Designing a minibinder for a helix-turn-helix regulator

How can a small protein cover a greasy surface while also satisfying the charged and polar groups scattered across it? That is the problem at this largely helical site on a helix-turn-helix transcriptional regulator from the Terrabacteria group. The binder has 64 residues and presents two helices to the target.

Target sequence: MESKLFGQCPYVTAQTVVQGKWAILILHDLSKEPVRFNTLLRILPSMTHATLARQLKQLQEYGLIVRKEYPQIPPKVEYSLSELGQEFLPTLDAFHQFGLKYMEYLNNQNPSRPDPAQSESEMQTNLH

Starting binder: VKKTPKQKRGILEDFIDAFLEMLNALASIAENEPDKEEQERLIRREKRIFFRDMAAIAKKYAQQ

Computed backbone of the complex, before any changes:
């Protein structure tokens, strides 16, 4: 049983479910709205059709995303975050917020530096 | 100074790389270190490395 710590250790469980960089980027790209397969394929650099299909299947099996097929011609298929998948988004935001806090710390130690908020504004999530 | 979408993606990818490096190390420590005191020491060390790396990434992209 190679994954006997799965469900027992939060680090092993998170590692197993999150999988790797492609999975995290997919979760991020689904954060605002449902996205079609071909749209994901276009915005993920160097992603092959087979790799994206495998990643989406695995994320769906772990309950992080939802696949919805609309009855039309040609069929429309969209992917979105599940409630559980949305729980990952604060992790990504926490890294950004720490960066903002550290820039504020630097400004307070050297007040002659440019305002961190002005310099940092394009790194905020609202500047996407 | 306005960042292009490619630069925004770059900082995100750097954060993801650092996060995965830490997560993989923490999972490995849990799997392979049976001594609880040493396990806790190694986990604290990996978390310090991660936050050092995050600060470096933030500093890299704050310079324009």

Nothing here is measured in a lab: every structure is predicted, and every outcome is judged from the computed interface. Each mutant is made from, and compared with, the baseline, meaning the best design so far. All edits are to the binder.

1. Q: What does A27K do to the interaction with the target? A: It is predicted to loosen it, so the starting design remains the baseline. A27, in binder helix 1, rests against target V12 and Q15, and with lysine the binder has no reliable placement. A long, charged side chain probably does not fit this spot.

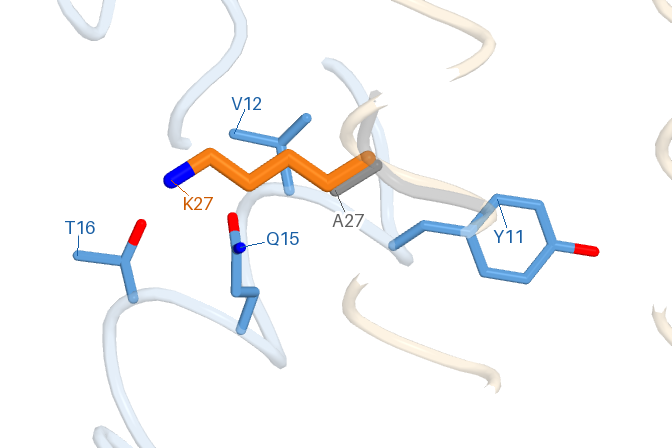
A27K overlaid on the baseline pose, with the old side chain in gray, the new one in orange and target Y11, V12, Q15 and T16 in blue. The close-ups each come from a single predicted structure, whose polar contacts are dashed; only those that persist from model to model count as bonds in the text.

2. Q: If only mutants that improve predicted binding are worth making, does L12S with L26E qualify? A: It doesn't; predicted binding goes down. In helix 1, L12 lies against target H28, and L26 against target Y11. The mutant cannot be placed with confidence. Polar replacements plausibly cover those rings poorly, though neither edit can be blamed alone.

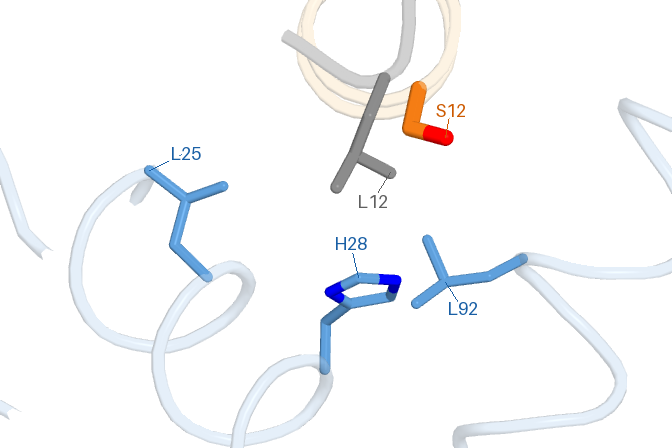
L12S overlaid on the baseline pose, with target L25, H28 and L92.

3. Q: What is the call on K8E: keep, cut or indifferent? A: Keep; modelled binding improves, and this becomes the baseline. Neither lysine nor glutamate at this helix 1 position holds a steady contact with the target, so the contacts do not explain the gain.

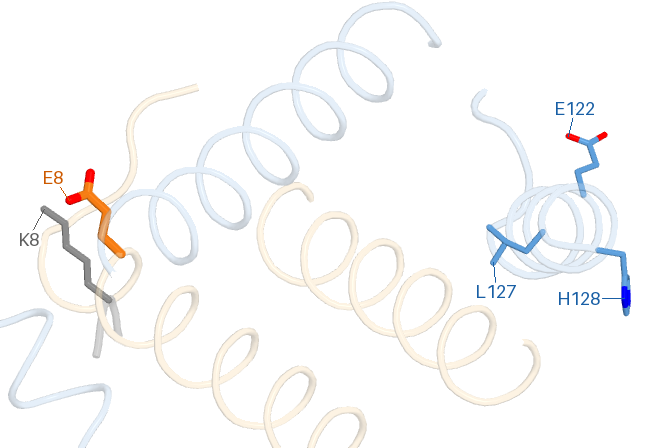
K8E with target E122, L127 and H128.

4. Q: Is E31W an improvement over the baseline? A: No, it is a large predicted step backward. E31, in helix 1, hydrogen-bonds to target S3 and leans on target L5 and V12. With tryptophan, the binding arrangement becomes uncertain. The lost carboxylate, the bulky ring or both may be responsible.

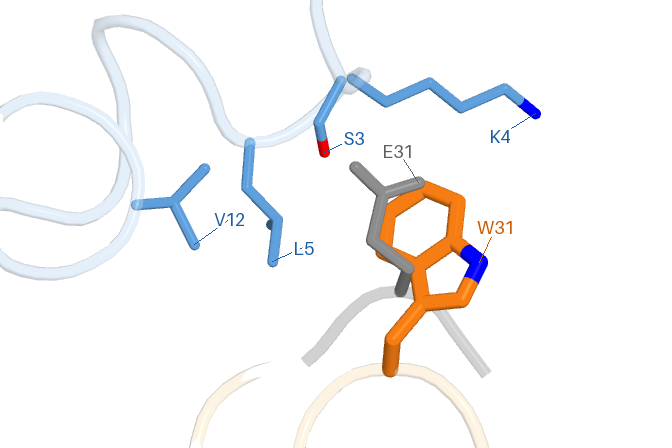
E31W with target S3, K4, L5 and V12.

5. Q: What does R52Y do to the interaction? A: Nothing notable; the computed interaction holds, and the baseline keeps arginine. Neither side chain at this helix 2 position engages the target consistently, which may be why trading a charge for a ring matters little.

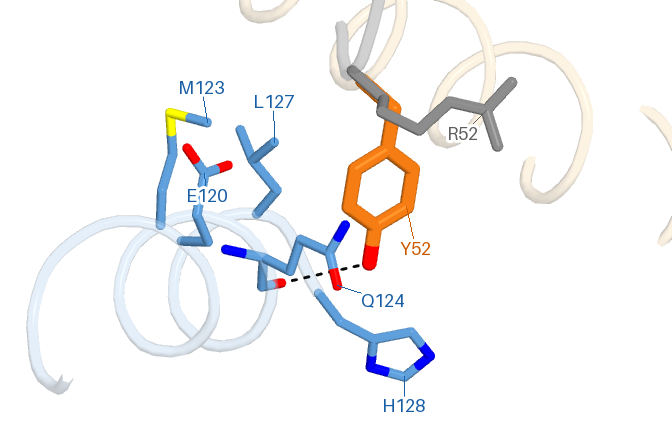
R52Y with target E120, M123, Q124, L127 and H128.

6. Q: On a budget reserved for improvements, does I11M qualify? A: It does; predicted binding rises sharply, and the edit joins the baseline. I11, in helix 1, has no steady partner on the target, whereas methionine settles against target M103. Its longer, flexible side chain probably reaches a nonpolar surface that branched isoleucine cannot.

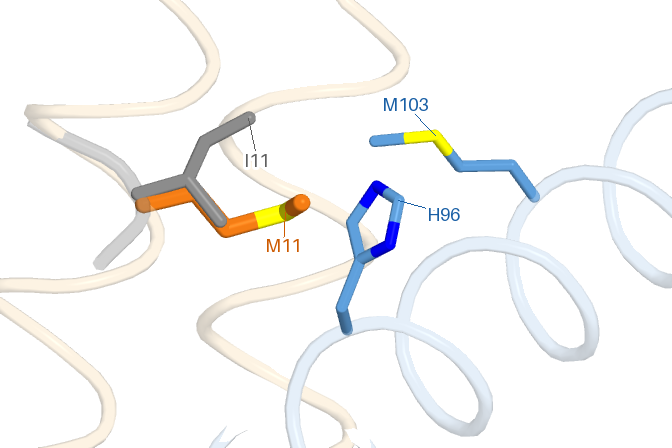
I11M with target H96 and M103.

7. Q: Keep, cut or indifferent on A55V? A: Indifferent; modelled binding is flat, and alanine stays. Both residues sit against target Y102 from helix 2, so the added bulk finds no new partner.

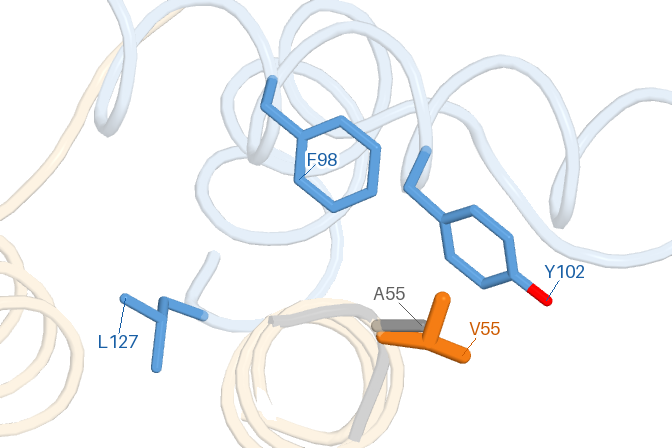
A55V with target F98, Y102 and L127.

8. Q: Does A55I with Y61H improve on the baseline? A: No, it is predicted to be on par, and neither helix 2 edit is carried forward. Position 55 still meets target Y102, and position 61 only grazes target M103 with either ring. Binder K59 gains contact with target Y102, without evident net benefit.

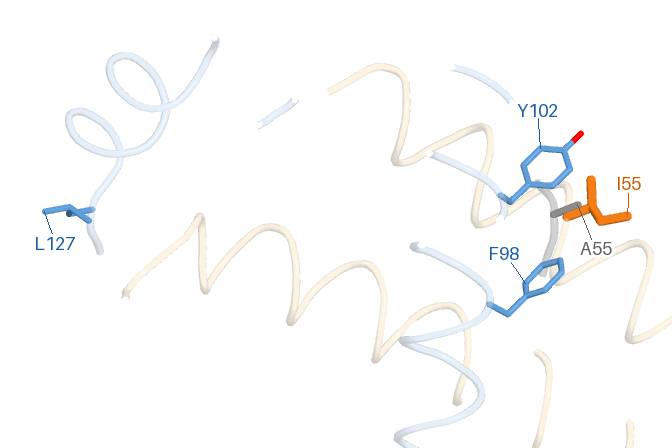
A55I with target F98, Y102 and L127.

9. Q: How does F19M affect the interaction? A: It loosens the predicted interaction, so phenylalanine stays. F19, in helix 1, nestles against target I24 and F95. Methionine touches these and target F88, while binder E13 loses contact with target L25. A flexible chain may fill this hydrophobic patch less well than a rigid ring.

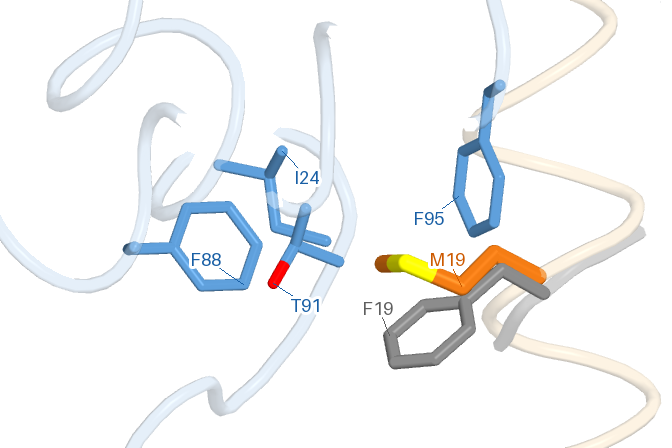
F19M with target I24, F88, T91 and F95.

10. Q: With room only for improvements, does K3L with F51L earn a place? A: It does; computed binding goes up, and both edits enter the baseline. Binder position 3, in a loop, only brushes target M103 before and after. In helix 2, L51 lightly touches target F98, where F51 has no steady contact. Elsewhere, binder E8 gains a hydrogen bond to target H96, and binder I43 meets target Y11. The benefit may be indirect and cannot be assigned to either edit.

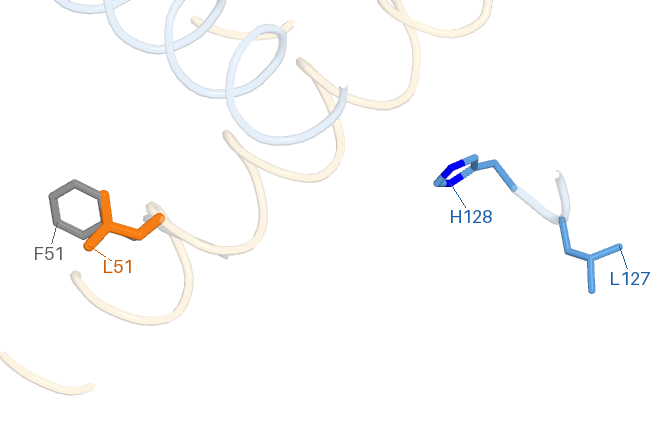
F51L with target L127 and H128.

11. Q: What is the verdict on A30Y: keep, cut or indifferent? A: Cut; predicted binding worsens. A30, in helix 1, just skims target L5, C9 and V12. Tyrosine presses on target C9 and Y11, while binder I43 loses its hold on that same Y11. The larger side chain may displace useful packing.

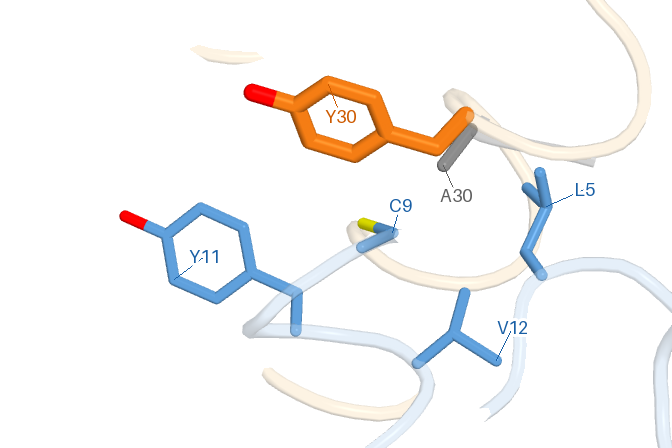
A30Y with target L5, C9, Y11 and V12.

12. Q: Is E13I with F15Y an improvement over the baseline? A: No, it is predicted to be far worse, with no dependable placement on the target. In the baseline's helix 1, E13 forms a salt bridge with target K21 and lies along target K21 and L25, while F15 covers target F95 and G99. Isoleucine removes the charge, and tyrosine adds a hydroxyl where space may be tight, but their effects are not separated.

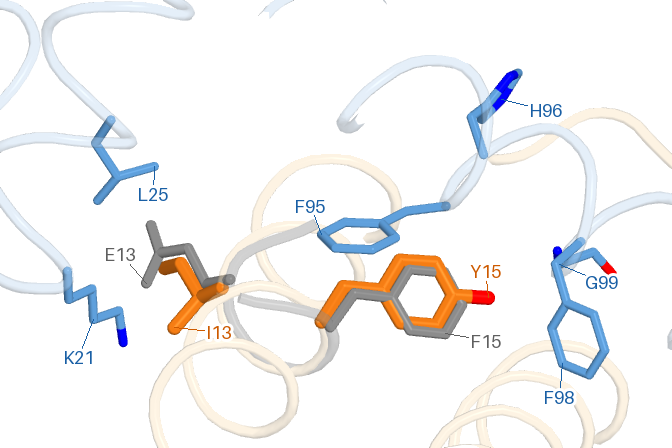
E13I and F15Y overlaid on the baseline pose, with target K21, L25, F95 and G99.

13. Q: What does E13D do to the interaction? A: It is expected to loosen it, so glutamate stays. Aspartate still touches target K21 but loses the salt bridge and the contact with target L25. Binder E31 also slips off target V12. The charge is unchanged, which suggests that reach matters here.

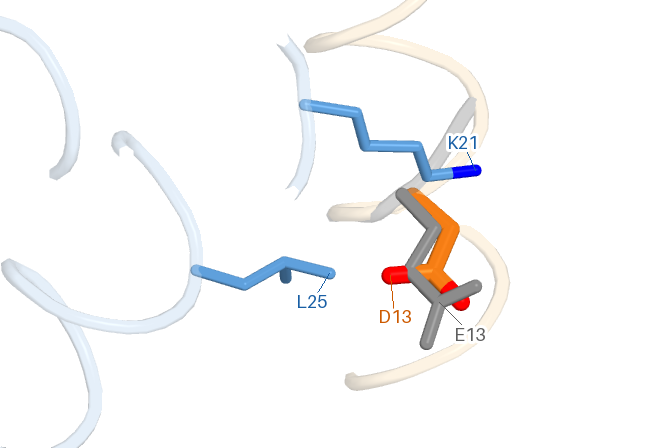
E13D with target K21 and L25.

14. Q: If the budget covers only gains, does A30L qualify? A: It doesn't; modelled binding goes down. Leucine replaces alanine's glancing contacts with firmer ones to target C9, Y11 and V12, and binder I16 picks up target L92. However, binder L23, E31 and I43 lose their packing on target A14, V12 and Y11, respectively. As with tyrosine, bulk here seems to unsettle the neighbors.

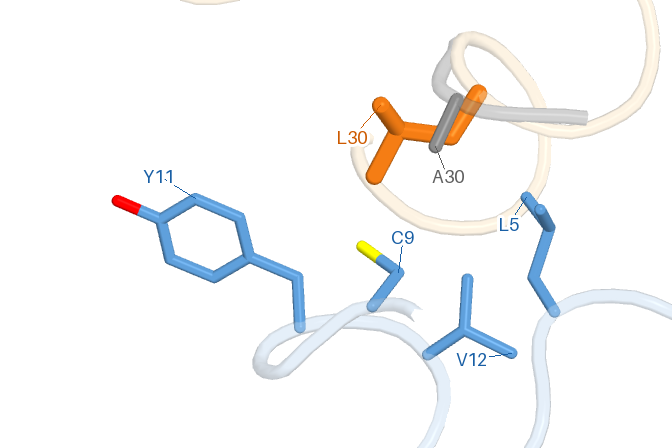
A30L with target L5, C9, Y11 and V12.

15. Q: Keep, cut or indifferent on E13Q? A: Cut; computed binding worsens. Glutamine retains contact with target L25 but lets go of target K21, salt bridge included. Binder I16 gains target L92, and binder E31 loses target V12. Taken with E13D, this suggests the position needs both glutamate's length and its charge.

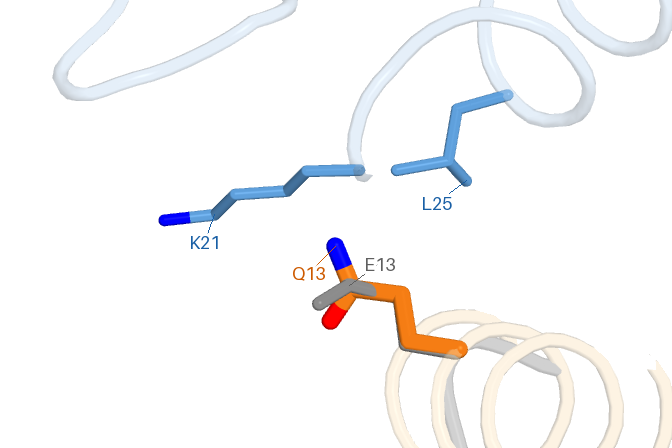
E13Q with target K21 and L25.

16. Q: Does K59E improve on the baseline? A: No, predicted binding is on par, and lysine stays. Either side chain leans on target L106 from helix 2, probably through its carbon stem, whatever the charge at the tip. Binder F50 loses contact with target F95 at no apparent net cost.

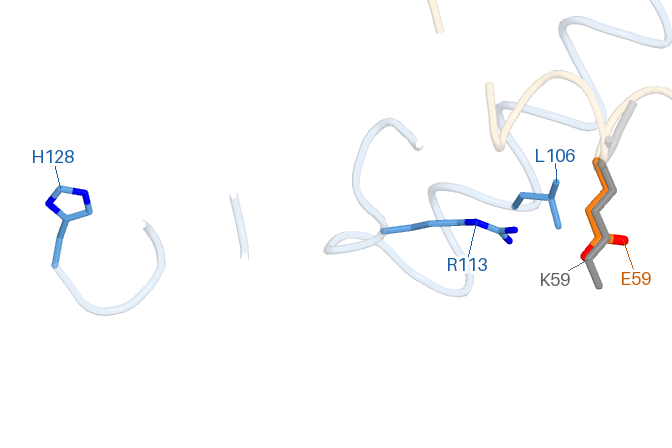
K59E with target L106, R113 and H128.

17. Q: How does A62F affect the interaction? A: Hardly at all; the modelled interaction holds, and the baseline is unchanged. A62, in helix 2, touches target M103, and phenylalanine extends that contact to target L106 and N107. The contacts do not explain why the wider coverage brings no gain.

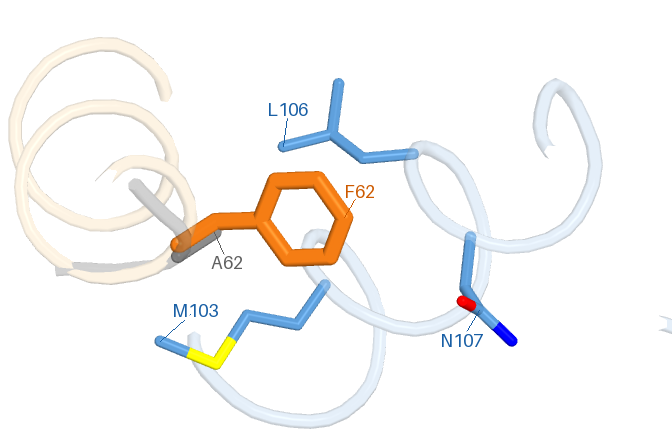
A62F with target M103, L106 and N107.

The best design overall is mutant 10, which carries K3L, K8E, I11M and F51L. It is predicted to bind far better than the start, and its interface is modelled with confidence.

Final binder: VKLTPKQERGMLEDFIDAFLEMLNALASIAENEPDKEEQERLIRREKRIFLRDMAAIAKKYAQQ

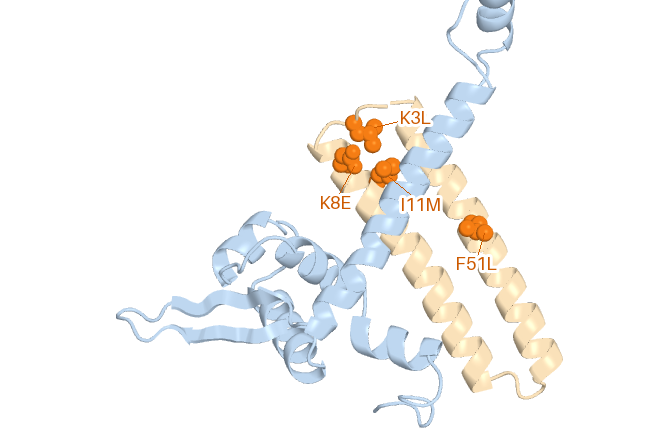
The final complex, with the target in pale blue, the binder in pale orange and the side chains that differ from the start as orange spheres.

What does this target want from a binder? The predictions favor a hydrophobic face on helix 1, with methionine at 11 reaching target M103 and phenylalanine at 19 against target I24, F88 and F95. Binder L12, F15 and L26 belong to this face but are edited only in pairs, while I16, L20 and L23 are untested. Among polar contacts, the predictions favor glutamate at binder 13 for target K21 and at binder 31 for target S3. They also prefer glutamate to lysine at binder 8, and favor leucines at binder 3 and 51 as a pair.

Helix 2 adds packing against target Y11, F95, F98, Y102, M103 and L106, and tolerates the edits tried at binder 52, 55, 59, 61 and 62 without predicted gain. The predictions favor keeping binder 27 and 30 as small as alanine. They argue against tryptophan at 31, methionine at 19, making 12 and 26 polar together, and shortening or neutralizing the glutamate at 13.